This site asked a binder to satisfy two kinds of chemistry at once: nonpolar side chains spread across helix and strand, and polar amides and backbone groups that need hydrogen-bond partners when covered. The target was a Bacteroidia protein containing a type I restriction enzyme R protein N-terminal domain, and the binder was a nanobody, numbered sequentially along its chain. All structures and binding changes were computed predictions, not measurements.

Target sequence: MQALKLPPFDARVKEEKGKKHIFDIIRKKFVVLTPEEWVRQHFIHFMLAAKYPASLMAVERMVVVNGLRQRADIVLYNRQGKPALIVECKAPEVPVNNTTLAQAARYNIPLQVDYLVVTNGMDNYCILLDKTGQNHQVIGQMPDFETINGKTV

Starting nanobody: QVQLVESGGGSVQAGGSLRLSCAASGQPIILLTMGWFRQAPGKEREGVAALSALYDSTYYADSVKGRFTVSLDNAKNTVYLQMNSLKPEDTALYYCAAANRSTGRVLGESRYAYWGQGTQVTVSA

Predicted starting complex, target first:
């Protein structure tokens, strides 16, 4: 598997019906191992190592916010049960550039979720969106969970 | 980290045009606010133009409105300042700057964390 610029983790991999599968600790099942899934699993474990609660994470979940329905690669909920951070995962060979960042931001701005992360496992960007969806801040590090949960605002 | 390199400065007669370029490296600029500032000898540095590309928002100082245009080339990660109808009063050292935030006074220099070295523009009568 390709080495990423995310911390390694102890991946559970098996072959089934001629395809490699990886265990997803959040969905609690094996899923087909693709380059994008490799990035997604790395980012899930990165978040767990940073003490984000597993019970507040969902993977490939349909998110309904402000009357909109969008599938999120990873969503973290706050303790009030609202989506607070969304991660968009790309395969490592997909560049994270002006075009892909603009697409991800514009797609997620209407949800008015506080944080958007875009990652291909090689480059990671974290964006704090304001509640109007018309302003943002690029932040240099993933915030801790208490910040996401609202202790800072 | 963002590194900014300006180019395109020079000397021109009043009424002429110049285009400044600001090549950025280190991260995609689509998520940044990009600004142009200038400093004439003996004066404080002032904001000239700014672009918040994600929202397609442009901002201009009154002294340059209608004469200057800011734009972005996504493929080159580069911001331009097209300066038309130049006046001797436009003579200054021009800086490109970038900010991680898209809020507040976009022509105020205090919000900008990354700065280029500057490029000289001289407009003769």

## Candidate 1: N100L+R101S

In the binder's CDR3, Asn100 had paired backbones with target Val138 and packed against it, while Arg101 lay against Gln137. The predictions suggested that this variant may well bind more tightly than the starting design, and it became the reference.

Leu100 kept both Val138 contacts, Ser101 only grazed the target, and binder Ser102 gained a hydrogen bond to Asn135. Leucine plausibly suited the nonpolar valine, though neither mutation was tested alone.

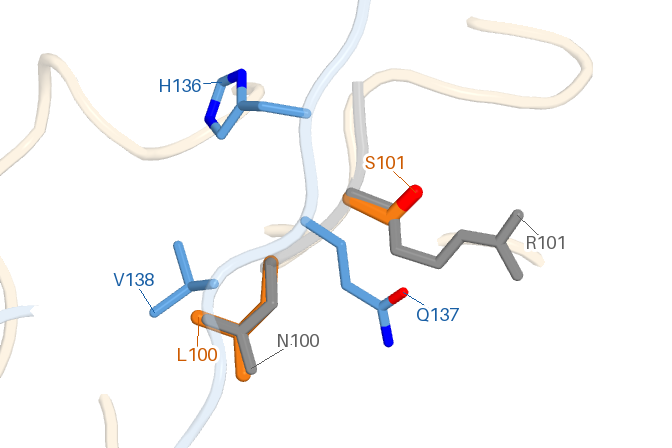
N100L+R101S beside target His136, Gln137 and Val138, with old side chains gray, new ones orange and target residues blue. In every panel, a dashed line is a polar contact in that particular model; the discussion ignores those that don't recur across predictions.

## Candidate 2: I30V+D56Q

Ile30 in CDR1 had touched target Asn98, Leu101 and Ala102, and Asp56 in CDR2 had formed a salt bridge with Arg106. Predicted binding regressed from the reference.

Val30 kept the same partners, but Gln56 hardly reached Arg106. The lost charge pair was a likely cost, although the smaller valine may also have contributed.

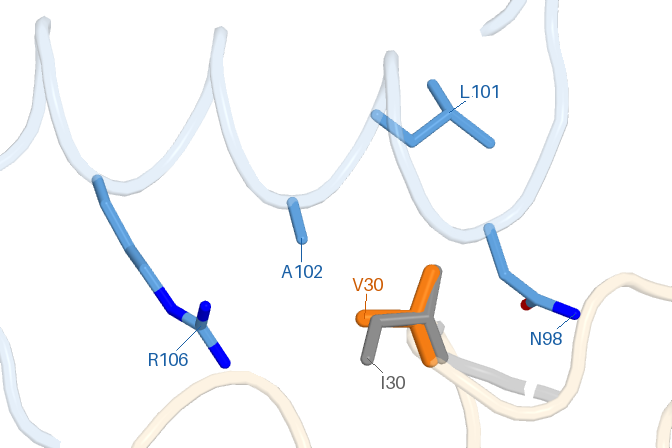
I30V with target Asn98, Leu101, Ala102 and Arg106.

## Candidate 3: I30T+L100F+S101D

Binder Ile30 had rested on the target helix, Leu100 on Val138, and Ser101 lightly near His136 and Gln137. For this binder, modelled association was strongly disfavored relative to the reference.

No reliable pose emerged, so contacts could not explain the result. Placing a polar threonine against target Leu101 was one possible cost.

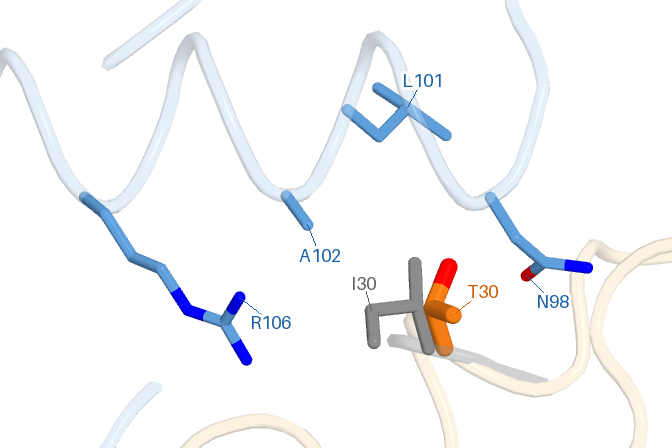
I30T laid onto the earlier pose, with target Asn98, Leu101, Ala102 and Arg106.

## Candidate 4: Y55F+L100Q

Tyr55 in CDR2 had lain along target Gln134, Asn135 and His136, hydrogen-bonding to the histidine, while Leu100 covered Val138. With these mutations, the modelled complex seemed more loosely bound.

Phe55 reached Ile109 and Gly133 but lost the hydrogen bonds, and Gln100 kept the Val138 contacts. Binder Ala53, Leu54 and Asp56 also lost their bonds to Arg106. These polar losses may have gone uncompensated, or glutamine may have suited Val138 less well.

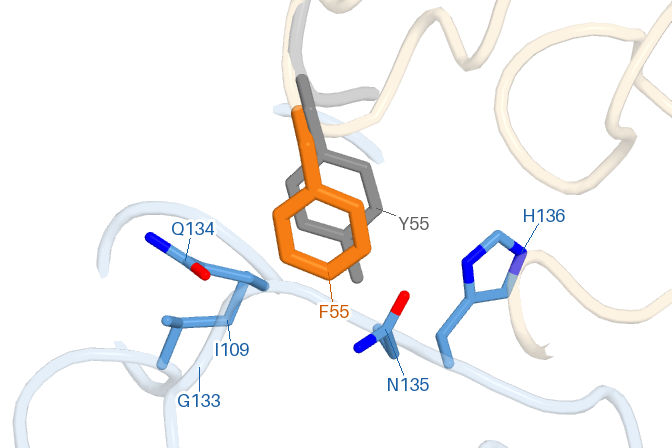
Y55F with target Ile109 and Gly133 through His136.

## Candidate 5: S102M+T103A

In CDR3, Ser102 had hydrogen-bonded to target Asn135 and the His136 backbone, and Thr103 had leaned on Asn135. In this variant, the predicted interaction was greatly weakened.

The binder could not be placed with confidence. Methionine lacks serine's hydroxyl and needs more room, which may have disturbed the backbone pairing, though its effect was not isolated.

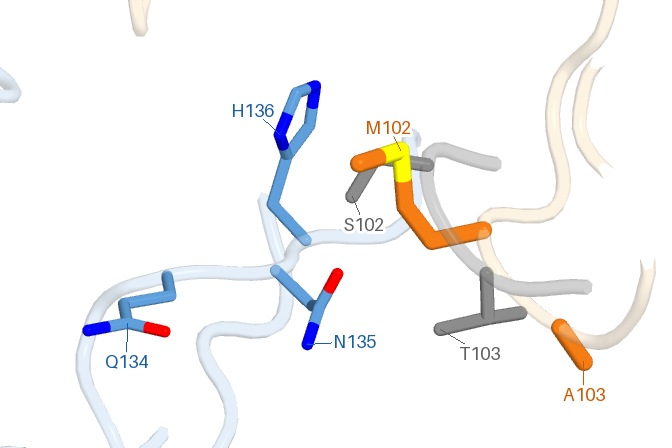
S102M+T103A laid onto the earlier pose, with target Gln134, Asn135 and His136.

## Candidate 6: T103G

Binder Thr103 had touched only target Asn135. With glycine in place, the binder plausibly bound better, as modelled, and it became the reference.

Gly103 made a backbone hydrogen bond to Asn135, and binder Ser101 settled against Gln137. Removing the branched side chain probably let CDR3 fit the target strand more easily.

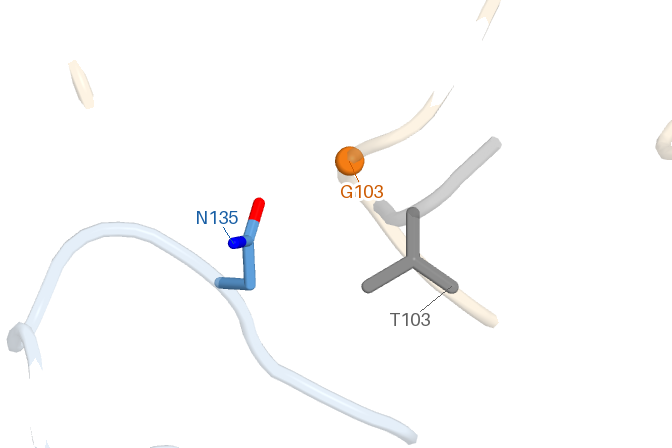
T103G beside target Asn135.

## Candidate 7: S52K+L54I+Y55F

In CDR2, Ser52 had lacked a steady partner, Leu54 had contacted target Ala105, Arg106 and His136, and Tyr55 had packed and hydrogen-bonded along Gln134 through His136. Taken as a whole, the variant was predicted to bind more tightly than the reference, and replaced it.

Lys52 hydrogen-bonded to Asn135 and the Gln134 backbone, Ile54 reached Ile127, and Phe55 added Ile109, Leu129 and Gly133. The bonds to target Arg106 were lost. Since Y55F also appeared in candidate 4, context seemed to matter: here, lysine's bonds and broader nonpolar packing may have repaid the polar losses.

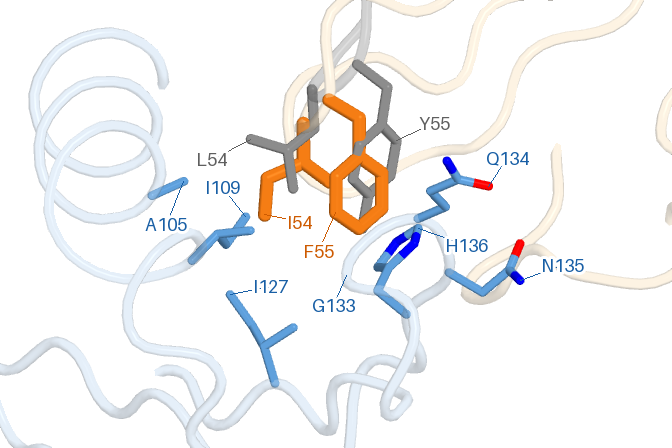
L54I+Y55F with target Ala105, Ile109, Ile127 and Gly133 through His136.

## Candidate 8: I29L+I54L+L100N

Binder Ile29 had made a backbone hydrogen bond to target Asn98, Ile54 had touched Ala105, Ile127 and His136, and Leu100 had covered Val138. Computed binding was a step back from the reference.

Leu29 kept its bond, Leu54 traded Ile127 for Ile109, and Asn100 still paired backbones with Val138 but no longer packed against it. Poorer nonpolar contact with the strands was a likely cause.

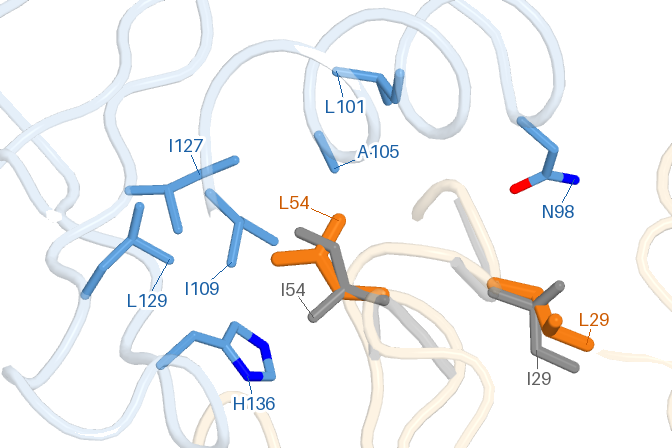
I29L+I54L with target residues including Asn98, Ala105, Ile109, Ile127 and His136.

## Candidate 9: P28N+S102N

Pro28 in CDR1 had sat against target Leu101 and Tyr125, while Ser102 bonded to both backbone and side chain of His136. For the binder carrying both asparagines, predicted association was heavily disfavored.

There was no dependable pose to inspect. Added polarity at position 28 or crowding at 102 could have been responsible.

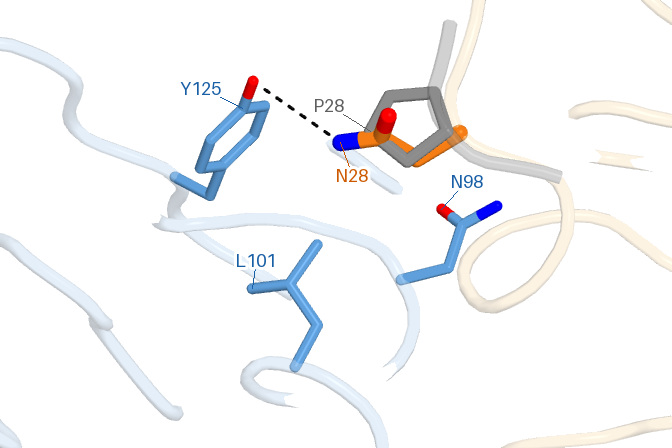
P28N with target Asn98, Leu101 and Tyr125.

## Candidate 10: L31Q+L100M+S102H

Leu31 in CDR1 had nestled among target Leu101, Tyr125, Ile127 and Val138, while Leu100 and Ser102 held Val138 and His136, respectively. With these mutations, the computed complex seemed far more loosely bound.

Its arrangement was uncertain. An amide in a hydrophobic patch and a ring in serine's place were both plausible liabilities.

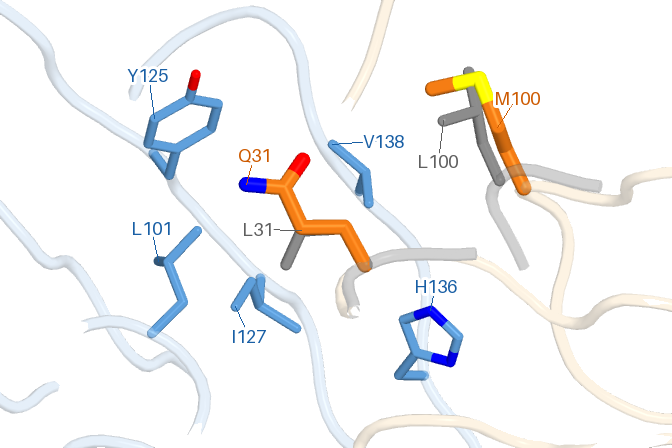
L31Q+L100M laid onto the earlier pose, with target Leu101, Tyr125, Ile127, His136 and Val138.

## Candidate 11: I29L+I30Q+S102Q

Binder Ile29 and Ile30 had made backbone hydrogen bonds to target Asn98, Ile30 also packing on the helix, and Ser102 had bonded to His136. In this variant, the modelled interaction was sharply weakened.

The binder moved: Leu29 had no steady partner, Gln30 touched target Pro7, and Gln102 met Phe46, Ala50 and Asp144. The glutamines presumably fitted the original site poorly.

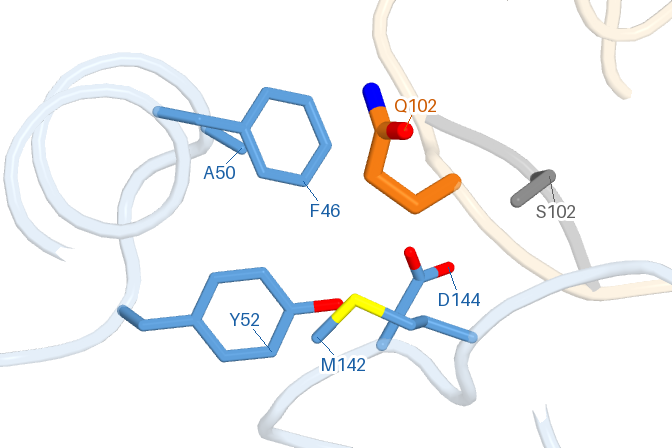
S102Q with the old binder laid onto the new pose, near target Phe46, Ala50, Tyr52, Met142 and Asp144.

## Candidate 12: F55A+S101R

Binder Phe55 had spanned target Ile109, Leu129 and Gly133 through His136, and Ser101 had touched Gln137. With these mutations in place, the binder was expected to bind much worse.

Ala55 retained only Gln134, while Arg101 still met Gln137. Binder Ala53 and Ile54 gained backbone bonds to Arg106, but Ser102 lost its bond to the His136 side chain. Losing the ring's broad packing seemed the likeliest cause.

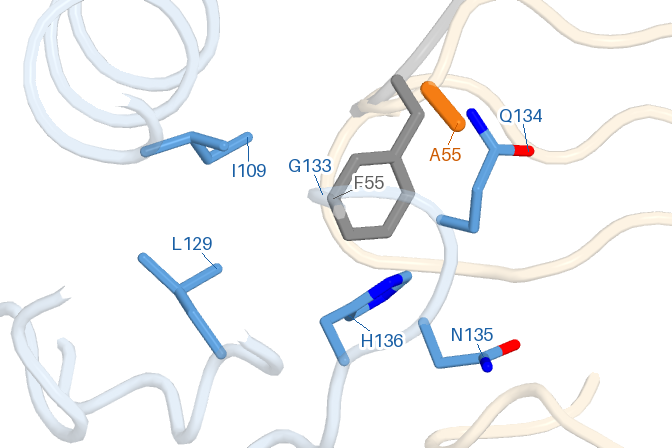
F55A with target Ile109, Leu129 and Gly133 through His136.

## Candidate 13: L31F+I54W+L100V

Binder Leu31 and Ile54 had both packed between the target helix and Ile127, and Leu100 had lain on Val138. Taken together, the mutations were predicted to leave binding far less tight than in the reference.

No trustworthy pose was found. The two larger aromatics may have overfilled the space between helix and strands.

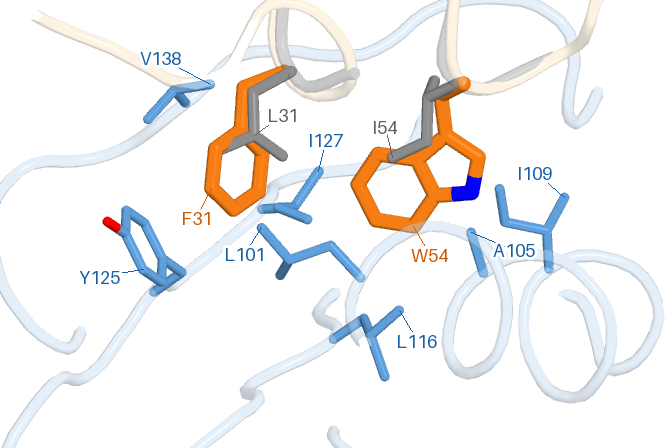
L31F+I54W laid onto the earlier pose, with target residues including Leu101, Ala105, Ile109, Tyr125 and Ile127.

## Candidate 14: S102G

Binder Ser102 had paired backbones with target His136 and bonded through its hydroxyl to that residue's backbone and side chain. Predicted binding showed a large regression from the reference.

Gly102 kept only the backbone pairing. This lone mutation pointed to the hydroxyl's importance, although glycine's flexibility may have added to the cost.

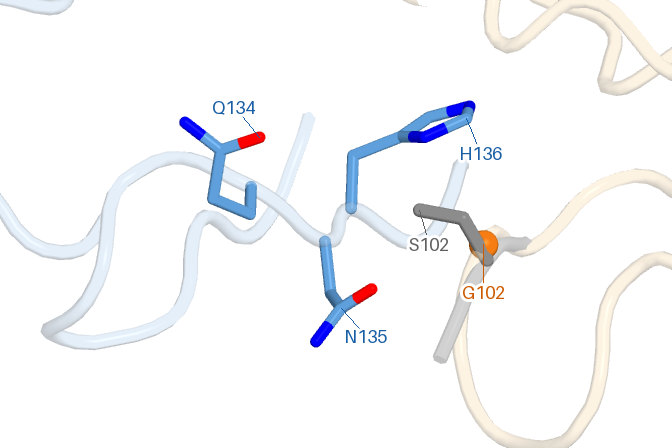
S102G with target Gln134, Asn135 and His136.

## Candidate 15: P28R+F55S+G103F

Binder Pro28 had touched target Leu101 and Tyr125, Phe55 had covered Ile109, Leu129 and the adjoining loop, and Gly103 by now only brushed Asn135. For this binder, computed association was strongly disfavored.

The pose was unresolved. Lost nonpolar packing at positions 28 and 55, or new bulk at 103, could each have contributed.

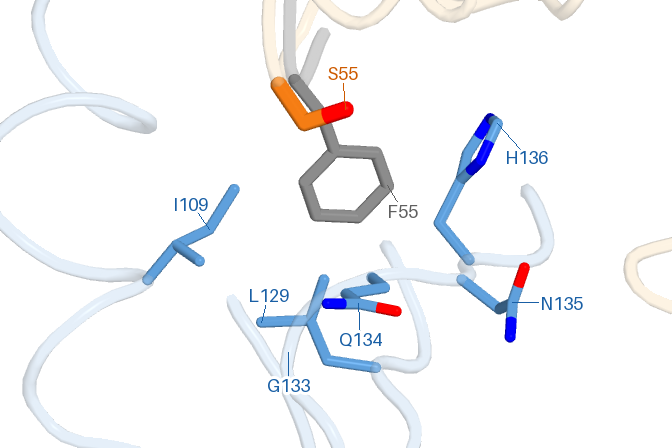
F55S laid onto the earlier pose, with target Ile109, Leu129 and Gly133 through His136.

## The design and the site

The best design was candidate 7, carrying S52K+L54I+Y55F+N100L+R101S+T103G. It had a confidently modelled interface and was predicted to bind far better than the start.

Final nanobody: QVQLVESGGGSVQAGGSLRLSCAASGQPIILLTMGWFRQAPGKEREGVAALKAIFDSTYYADSVKGRFTVSLDNAKNTVYLQMNSLKPEDTALYYCAAALSSGGRVLGESRYAYWGQGTQVTVSA

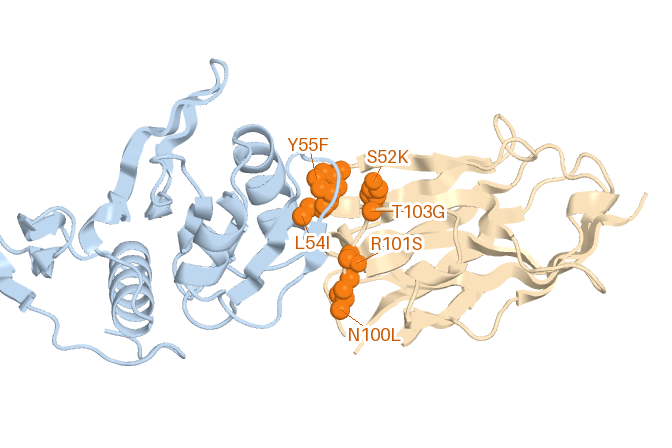
The whole final complex, with the target pale blue, the binder pale orange and side chains that differ from the start as orange spheres.

The predictions favored a hydrophobic center edged with hydrogen bonds. Binder Pro28, Ile30, Leu31 and Ile54 supplied moderately sized nonpolar side chains around target Leu101, Ala105, Tyr125 and Ile127, while the CDR1 backbone and framework Asn74 and Asn77 held target Asn98. In CDR2, an aromatic ring at 55 was favored, with phenylalanine doing best alongside Ile54 and the hydrogen-bond donor Lys52.

Along target His136 to Val138, the favored CDR3 paired backbones with the strand and carried leucine at 100, serine at 101 and 102, and glycine at 103. Only the last two preferences were isolated by single mutations, and every candidate that replaced Ser102 fared far worse. More tentatively, the predictions argued against polar residues at binder positions 28, 30 and 31, bulky aromatics at 31, 54 and 103, and small side chains at 55.